Student: The target is an HMA domain-containing protein from Lactobacillaceae: MLYVNTALMQDKIIDLLTNFDDANLTFKYVDKQGIKLRFETNATDLEAAAKKVKAAIKAQSWGSVLYFQVGVE

The starting antibody Fv, numbered sequentially along each chain, is: VH: QVQLVQSGSELKKPGASVKVSCKASGYTFTGSLMNWVRQAPGQGLEWMGWISTYTGVTTYAQGFTGRFVFSLDTSVSTAYLQISSLKAEDTAVYYCARLPLILDSSSNNYNGMSVWGQGTTVTVSS VL: DIQMTQSPSTLSASVGDRVTITCRASQSVEDSLAWYQQKPGKAPKLLIYKASTLQSGVPSRFSGSGSGTEFTLTISSLQPDDFATYYCQQLYNFVFTFGQGTKLEIK

Predicted complex (target, then binder):
Amino acid sequence: MLYVNTALMQDKIIDLLTNFDDANLTFKYVDKQGIKLRFETNATDLEAAAKKVKAAIKAQSWGSVLYFQVGVE
Amino acid sequence: QVQLVQSGSELKKPGASVKVSCKASGYTFTGSLMNWVRQAPGQGLEWMGWISTYTGVTTYAQGFTGRFVFSLDTSVSTAYLQISSLKAEDTAVYYCARLPLILDSSSNNYNGMSVWGQGTTVTVSS
Amino acid sequence: DIQMTQSPSTLSASVGDRVTITCRASQSVEDSLAWYQQKPGKAPKLLIYKASTLQSGVPSRFSGSGSGTEFTLTISSLQPDDFATYYCQQLYNFVFTFGQGTKLEIK
């Protein structure tokens, strides 16, 4: 399970991850627990997937200035 | 100019309640976490949690999930810390401190709390 | 829960000395680490954020370094105004844990 903690831009993060631009890496939105967005993934290396998610959010105009955290649980 | 002004010192008896206020001025736009920090006499800083000034969602540190309640009144740009069933161990200085959620041209540091209230001393004594 | 441990707890030094204070996290916080200075009766003052970035208005004799689990605050040449208590804080996981503090005293 991969998660993203954010107080803002939750819908944009869900959209970005559920339409993730990587042919070998997919995410399915599970639920929201306060500021924590939880996702299932086909990734076998969850830490590497978390780094890719962080980079993908940072690459967005709205994400480069956003306070967020990506983690694995 | 962003400024946080807290309510004055409180002297209380055990079992009473207190409500500390933290009024923001010079900044009317929501988009921050308002943090509460406790410092007991001669002790270090202890993070108590935060409240989102955008959604009102709260997070409490472990040990602060019972008698401590954060709230907002956005019509007067004020955050509150309420402590019920006061104990002698609640004697401390309580700070509010702002953490922005979005970097902009005037706010380059969302990985640090640059704006603090002056502190409110709460003394609980029989 | 990410625990933050500072060392030393107390440090005695003289004006002009170079001092180093360390902060260790129980797990990686990447570069989400801030340093604060606090003088008695005053609110803490932000010195360093994002492990190594100097806050506006802070003298250049202050510097921060480290990432992951090990961090240092360095004062290159102590001034009289620098005798205070210093705290690290991690801001990685929206649970913003402080270290226990380091008191810097005049020798």

Tutor: Every structure and outcome here comes from computational prediction of the interface, not from measurement.

Student: Light-chain Glu30 forms a salt bridge with target Lys54. Would E30D be a predicted gain or loss for binding?

Tutor: Neither, so the baseline stays. The shorter Asp only grazes Lys54, suggesting that the bridge contributes little.

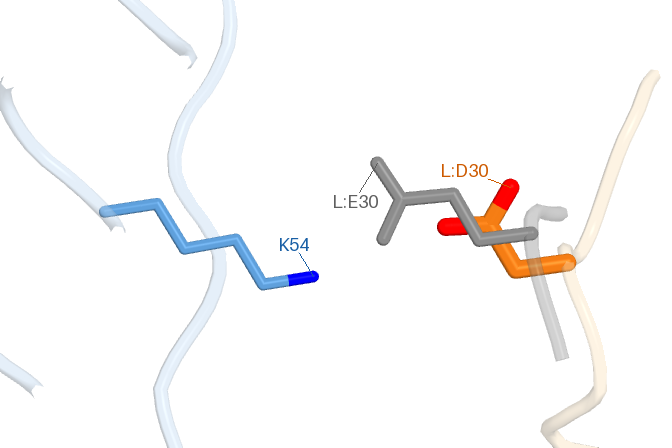
Light-chain E30D beside target Lys54, with the old side chain gray, the new one orange and the target blue. Only one of the repeated predictions is pictured each time, with dashes for its possible hydrogen bonds; only those that persist from model to model count as bonds in the text.

Student: Heavy-chain Leu99 rests on target Tyr67. Heavy-chain Leu101 touches target Ala7, Leu8 and Tyr67, and hydrogen-bonds to Tyr67 backbone to backbone. Do L99T and L101Y together raise predicted affinity?

Tutor: No, it falls sharply, and no reliable pose emerges. Thr may offer too little nonpolar surface, or Tyr too much bulk; the pair hides which.

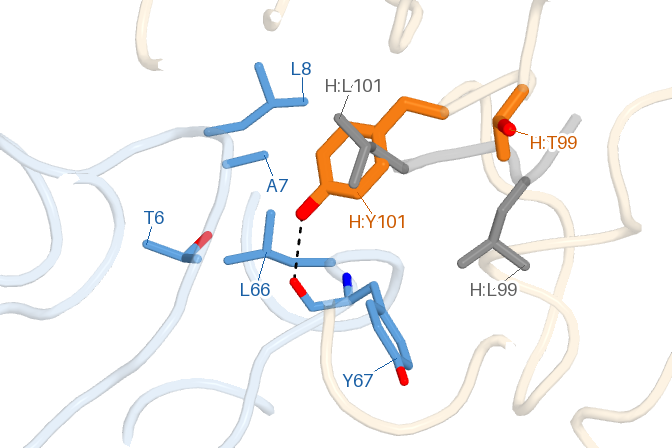
Heavy-chain L99T and L101Y with target Ala7, Leu8 and Tyr67.

Student: Heavy-chain Tyr110 lies against target Leu66 and Tyr67, hydrogen-bonding to Leu66's backbone. Is Y110M a good or bad idea?

Tutor: Bad; predicted binding drops. Met makes no lasting contact, probably because it lacks the ring and hydroxyl.

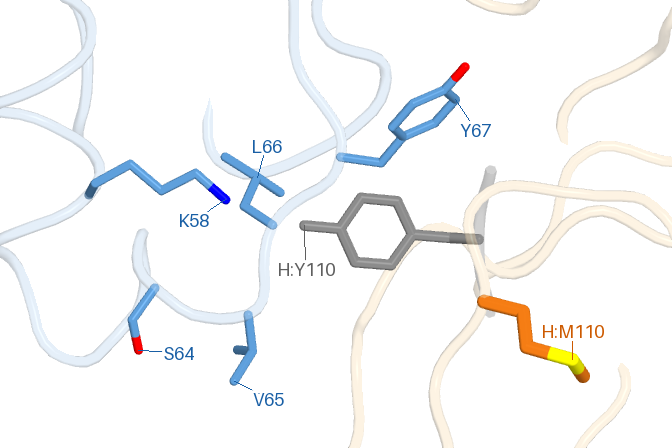
Heavy-chain Y110M near target Leu66 and Tyr67.

Student: Heavy-chain Gly31 has no steady contact, while light-chain Phe94 nestles among target Asn5, Ile35, Tyr67, Phe68 and Gln69. Does combining G31N and F94D make the modelled association less stable?

Tutor: Yes, much less, and the pose becomes uncertain. A charge in that largely nonpolar patch is the likelier cause, though this step doesn't isolate it.

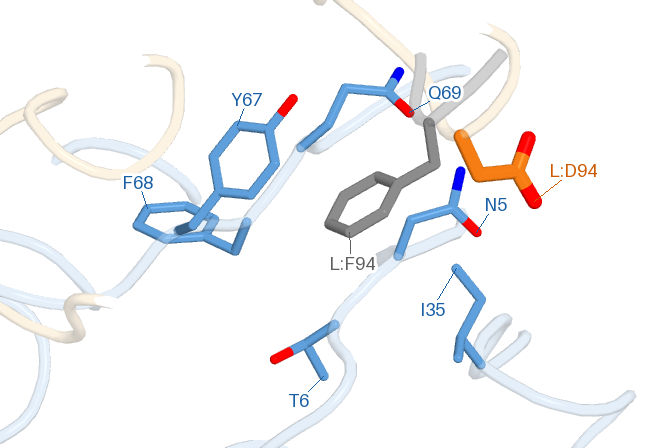
Light-chain F94D, laid onto the baseline's pose, with target Ile35, Tyr67 and Phe68.

Student: Would heavy-chain L101I alone, at the leucine touching target Ala7, Leu8 and Tyr67, be a gain or a loss?

Tutor: A large predicted loss, with no dependable pose. Ile branches next to the backbone, which may spoil the fit.

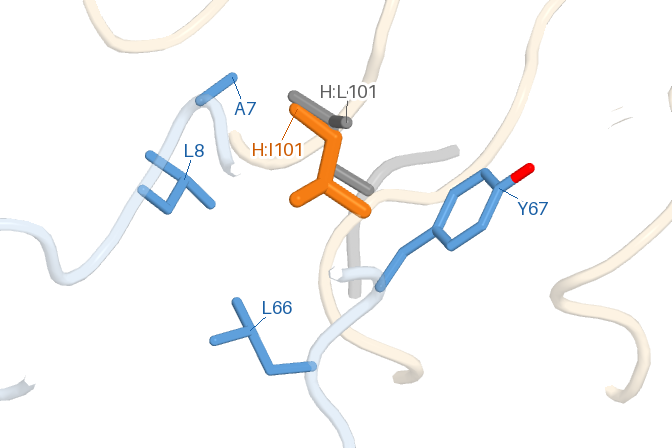
Heavy-chain L101I with target Ala7, Leu8 and Tyr67.

Student: Heavy-chain Thr55 and Val57 have no steady hold on the target. Do T55D and V57E together raise predicted affinity?

Tutor: Yes, and both enter the baseline. Glu57 brushes target Gly34, while Asp55 still makes no lasting contact. That explains little. Negative charge might suit nearby target lysines, but no new salt bridge appears, and neither change can be credited alone.

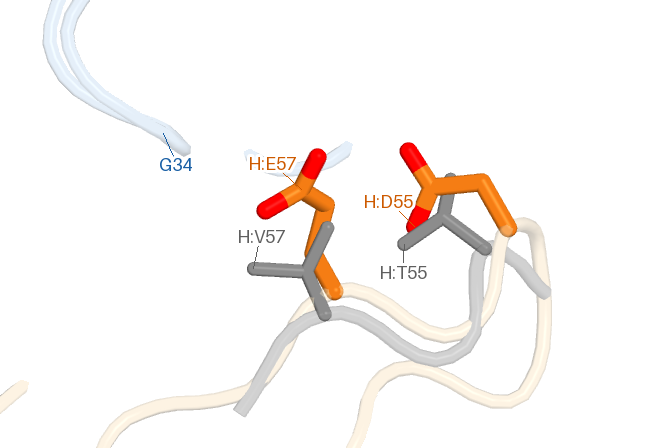
Heavy-chain T55D and V57E with target Gly34.

Student: Is light-chain F94S, replacing the ring among target Ile35, Tyr67 and Phe68, a good or bad idea?

Tutor: Bad; predicted binding plunges, and the binder cannot be placed confidently. Small, polar Ser presumably leaves that patch unfilled.

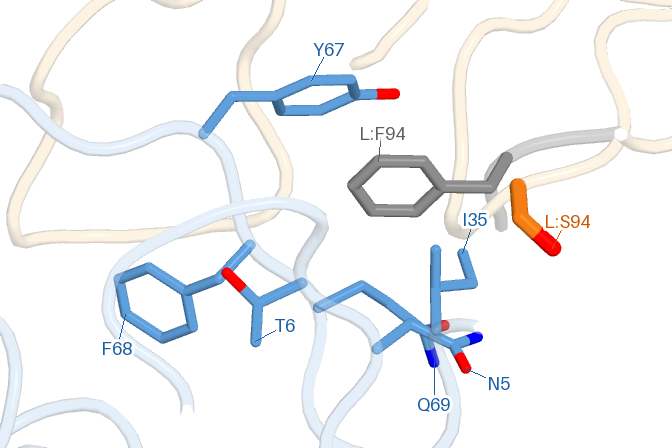
Light-chain F94S, laid onto the baseline's pose, with target Ile35, Tyr67 and Phe68.

Student: Heavy-chain Leu101 still touches target Ala7, Leu8 and Tyr67. On this baseline, does L101I make the modelled association less stable?

Tutor: Yes, markedly. This time there is a pose: Ile keeps Leu8, Tyr67 and the backbone hydrogen bond but loses Ala7. Leucine's shape seems to matter, beyond its being nonpolar.

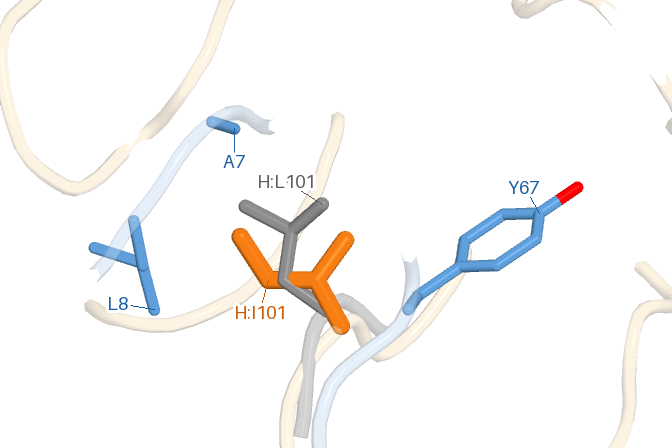
Heavy-chain L101I with target Ala7, Leu8 and Tyr67.

Student: Light-chain Phe96 leans on target Tyr67. Would F96L be a gain or a loss?

Tutor: A predicted gain, and it joins the baseline. Leu only skims Tyr67, so direct contact doesn't explain it. Perhaps the smaller side chain lets its neighbors settle.

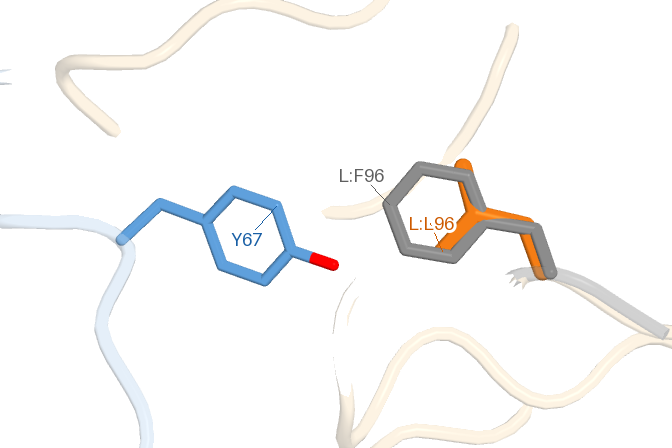
Light-chain F96L beside target Tyr67.

Student: Heavy-chain Tyr54 sits against target Leu8. Does Y54R raise predicted affinity?

Tutor: No, it lowers it greatly. Arg still reaches Leu8, but a flexible, charged side chain probably suits that nonpolar residue less than a ring does.

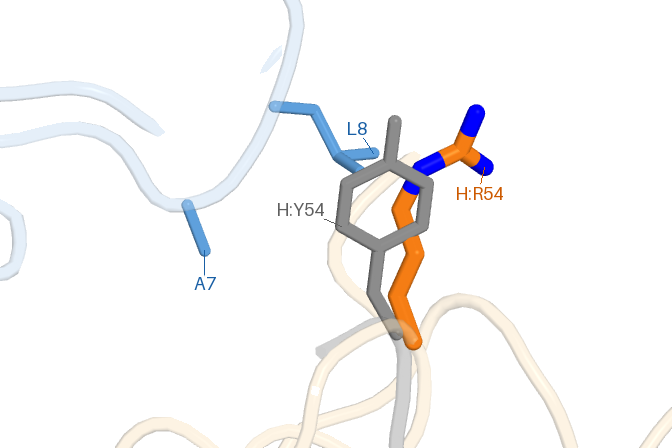
Heavy-chain Y54R with target Ala7 and Leu8.

Student: Heavy-chain Asn111 just grazes target Tyr67. Is N111L a good or bad idea?

Tutor: Good; predicted affinity rises, and the baseline takes it. Leu packs against Tyr67, likely covering the ring better than a polar amide can.

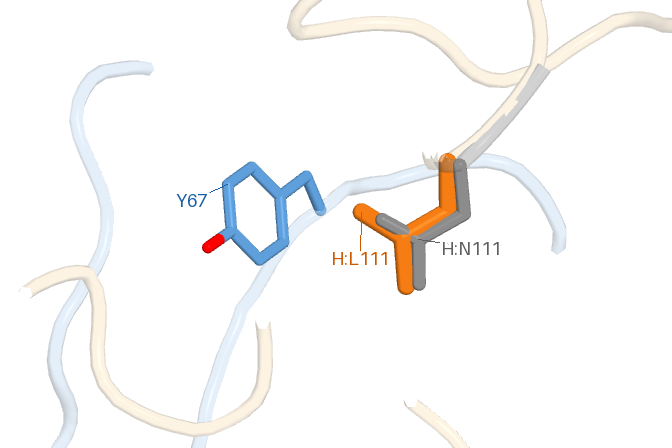
Heavy-chain N111L beside target Tyr67.

Student: Light-chain Tyr92 rests on target Gln69, and light-chain Asn93 brushes target Asn5 and Gln69. Does pairing Y92D with N93G make the modelled association less stable?

Tutor: Yes, far less, with no trustworthy pose. Losing the ring, adding charge or loosening the loop with Gly could each contribute.

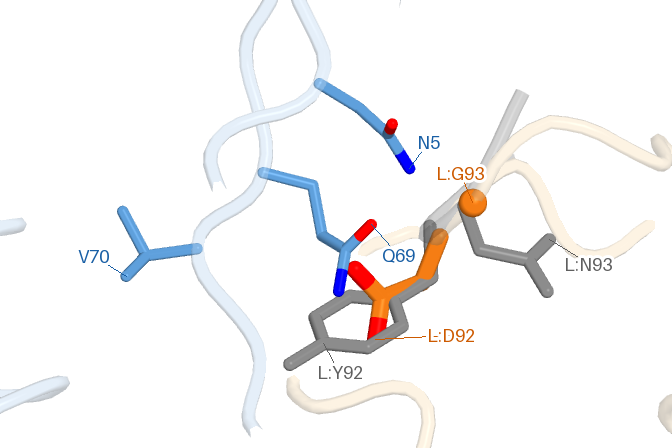
Light-chain Y92D and N93G, laid onto the baseline's pose, with target Asn5, Gln69 and Val70.

Student: Heavy-chain Leu33 lightly touches target Ala7 and Tyr67. Would L33I be a gain or a loss?

Tutor: A large predicted loss, even though Ile presses more closely on Tyr67. The contacts give no clear reason; its branching may disturb neighboring loops.

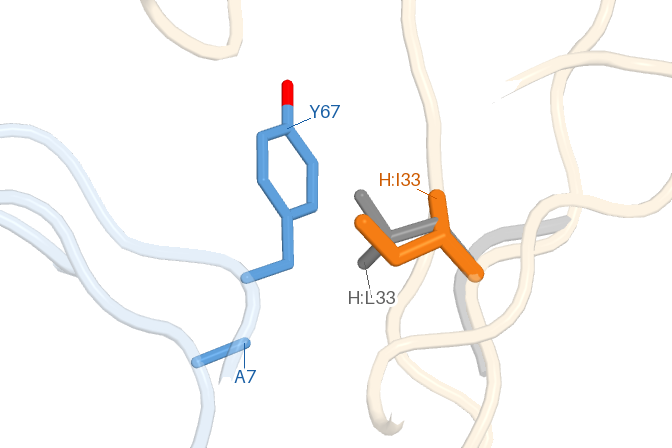
Heavy-chain L33I with target Ala7 and Tyr67.

Student: Heavy-chain Pro100 scarcely meets target Tyr67. Does P100Y raise predicted affinity?

Tutor: No, it reduces it. Tyr finds no steady contact, and proline's rigidity may be what shapes this CDR-H3 loop.

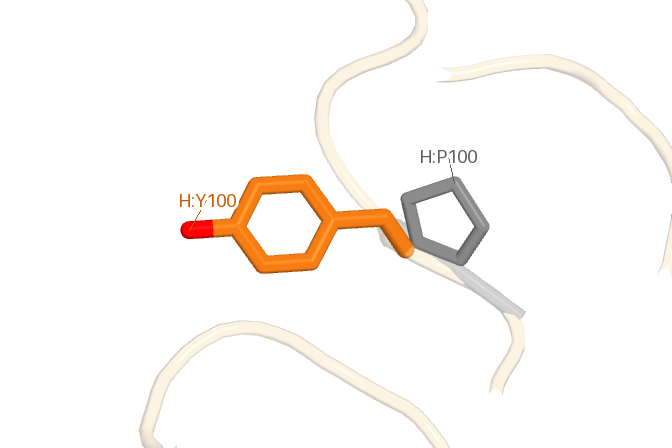
Heavy-chain P100Y, with no target residue close enough to draw.

Student: Heavy-chain Ile102 lies on target Leu8 and Val65. Is I102L a good or bad idea?

Tutor: Neither, really; predicted binding holds steady, and the baseline keeps Ile. Leu adds target Leu66 to those contacts, while light-chain Phe94 loses a backbone hydrogen bond to target Tyr67. The effects may cancel.

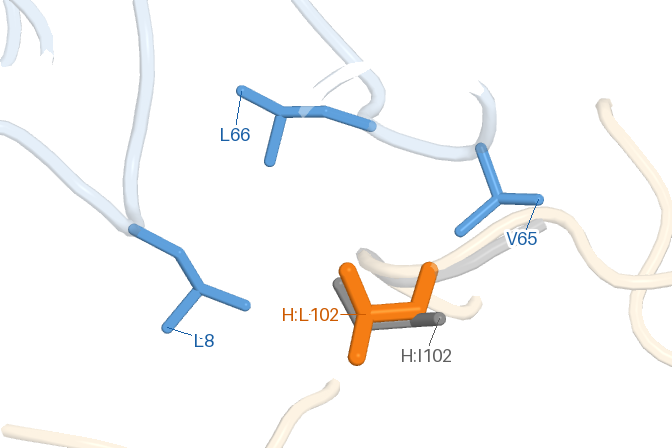
Heavy-chain I102L with target Leu8, Val65 and Leu66.

Student: Does heavy-chain P100R, at the proline skimming target Tyr67, make the modelled association less stable?

Tutor: Yes, by a wide margin. Arg makes equally faint contact, which again points to a structural role for proline.

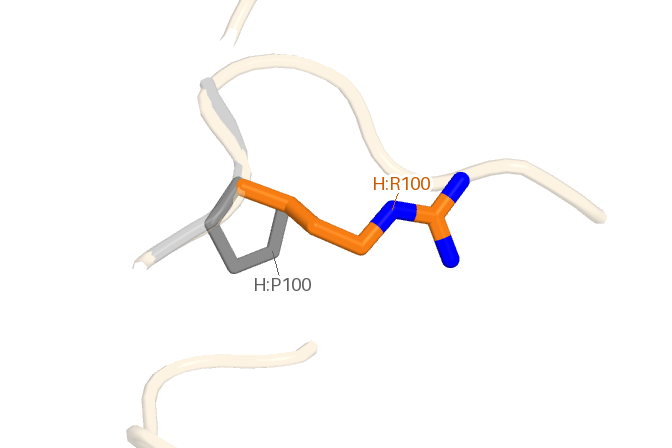
Heavy-chain P100R, with no target residue close enough to draw.

Student: Light-chain Phe94 now touches target Asn5, Thr6, Ile35, Tyr67 and Phe68, and its backbone hydrogen-bonds to Tyr67. Would F94L be a gain or a loss?

Tutor: A large predicted loss, leaving the pose in doubt. Since even nonpolar Leu falls short, the site probably needs a broad, flat ring.

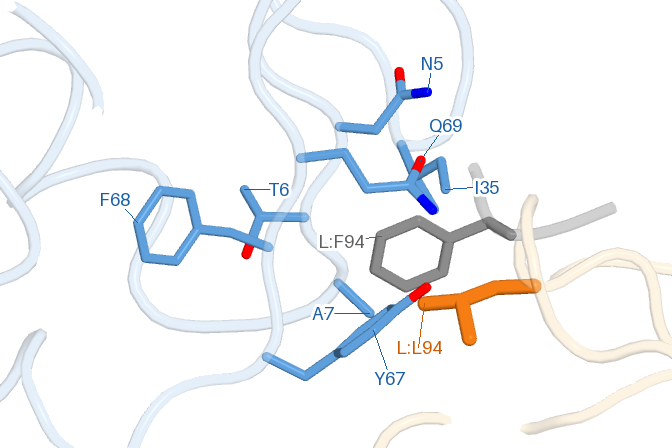
Light-chain F94L with target Asn5, Thr6, Ile35, Tyr67 and Phe68.

Student: Heavy-chain Tyr54 covers target Leu8, and light-chain Leu91's backbone hydrogen-bonds to target Tyr67. Do Y54K and L91M together raise predicted affinity?

Tutor: No, they reduce it. Met keeps the hydrogen bond, but Lys only brushes target Ala7 and Leu8. Heavy-chain Leu103 shifts from target Tyr67 to Val65, which heavy-chain Tyr110 also contacts. The Y54R result makes Lys the suspect, without proving it.

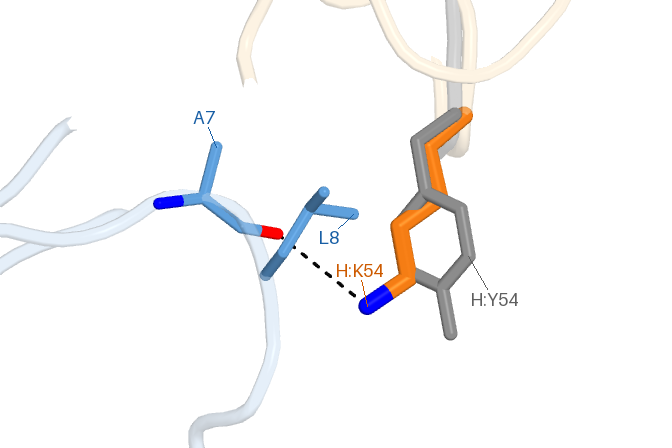
Heavy-chain Y54K with target Ala7 and Leu8.

Student: Which design is best overall?

Tutor: The one carrying heavy-chain T55D, V57E and N111L with light-chain F96L. It is predicted to bind far better than the start, with a confidently modelled interface: VH: QVQLVQSGSELKKPGASVKVSCKASGYTFTGSLMNWVRQAPGQGLEWMGWISTYDGETTYAQGFTGRFVFSLDTSVSTAYLQISSLKAEDTAVYYCARLPLILDSSSNNYLGMSVWGQGTTVTVSS VL: DIQMTQSPSTLSASVGDRVTITCRASQSVEDSLAWYQQKPGKAPKLLIYKASTLQSGVPSRFSGSGSGTEFTLTISSLQPDDFATYYCQQLYNFVLTFGQGTKLEIK

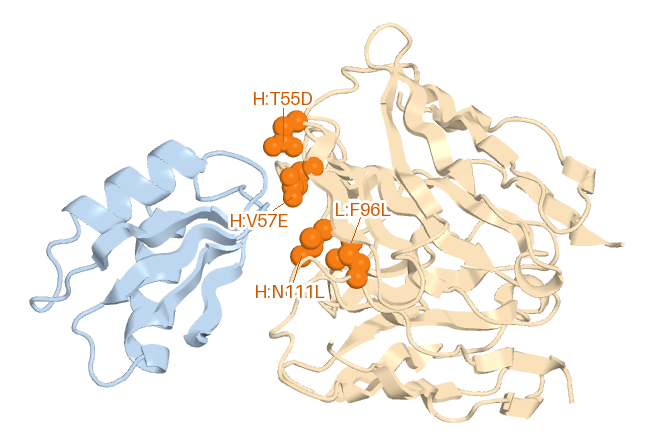
The final complex, with the target pale blue, the binder pale orange and the changed side chains as orange spheres.

Student: So what does this target want from a binder?

Tutor: The predictions favor nonpolar packing around target Tyr67, supplied by heavy-chain Leu99, Leu103 and Leu111. Hydrogen bonds accompany it, from the backbones of heavy-chain Leu101 and light-chain Leu91 and Phe94 to Tyr67, and from heavy-chain Leu103 to target Val65.

They favor Phe at light-chain 94, against target Ile35 and Phe68, and Leu at heavy-chain 101, against target Ala7 and Leu8. Target Leu8 also suits Tyr at heavy-chain 54 and either Ile or Leu at heavy-chain 102. Heavy-chain Trp50 on target Ile35 and light-chain Tyr92 on target Gln69 add rings, though neither is tested alone. At the margins, the acidic pair at heavy-chain 55 and 57 and the smaller Leu at light-chain 96 are preferred, while the salt bridge to target Lys54 looks dispensable.

The predictions argue against positive charge at heavy-chain 54, Ile at heavy-chain 33 or 101, and giving up light-chain Phe94 or heavy-chain Pro100. Heavy-chain Tyr110 also beats Met, although its early contacts do not persist in the final model.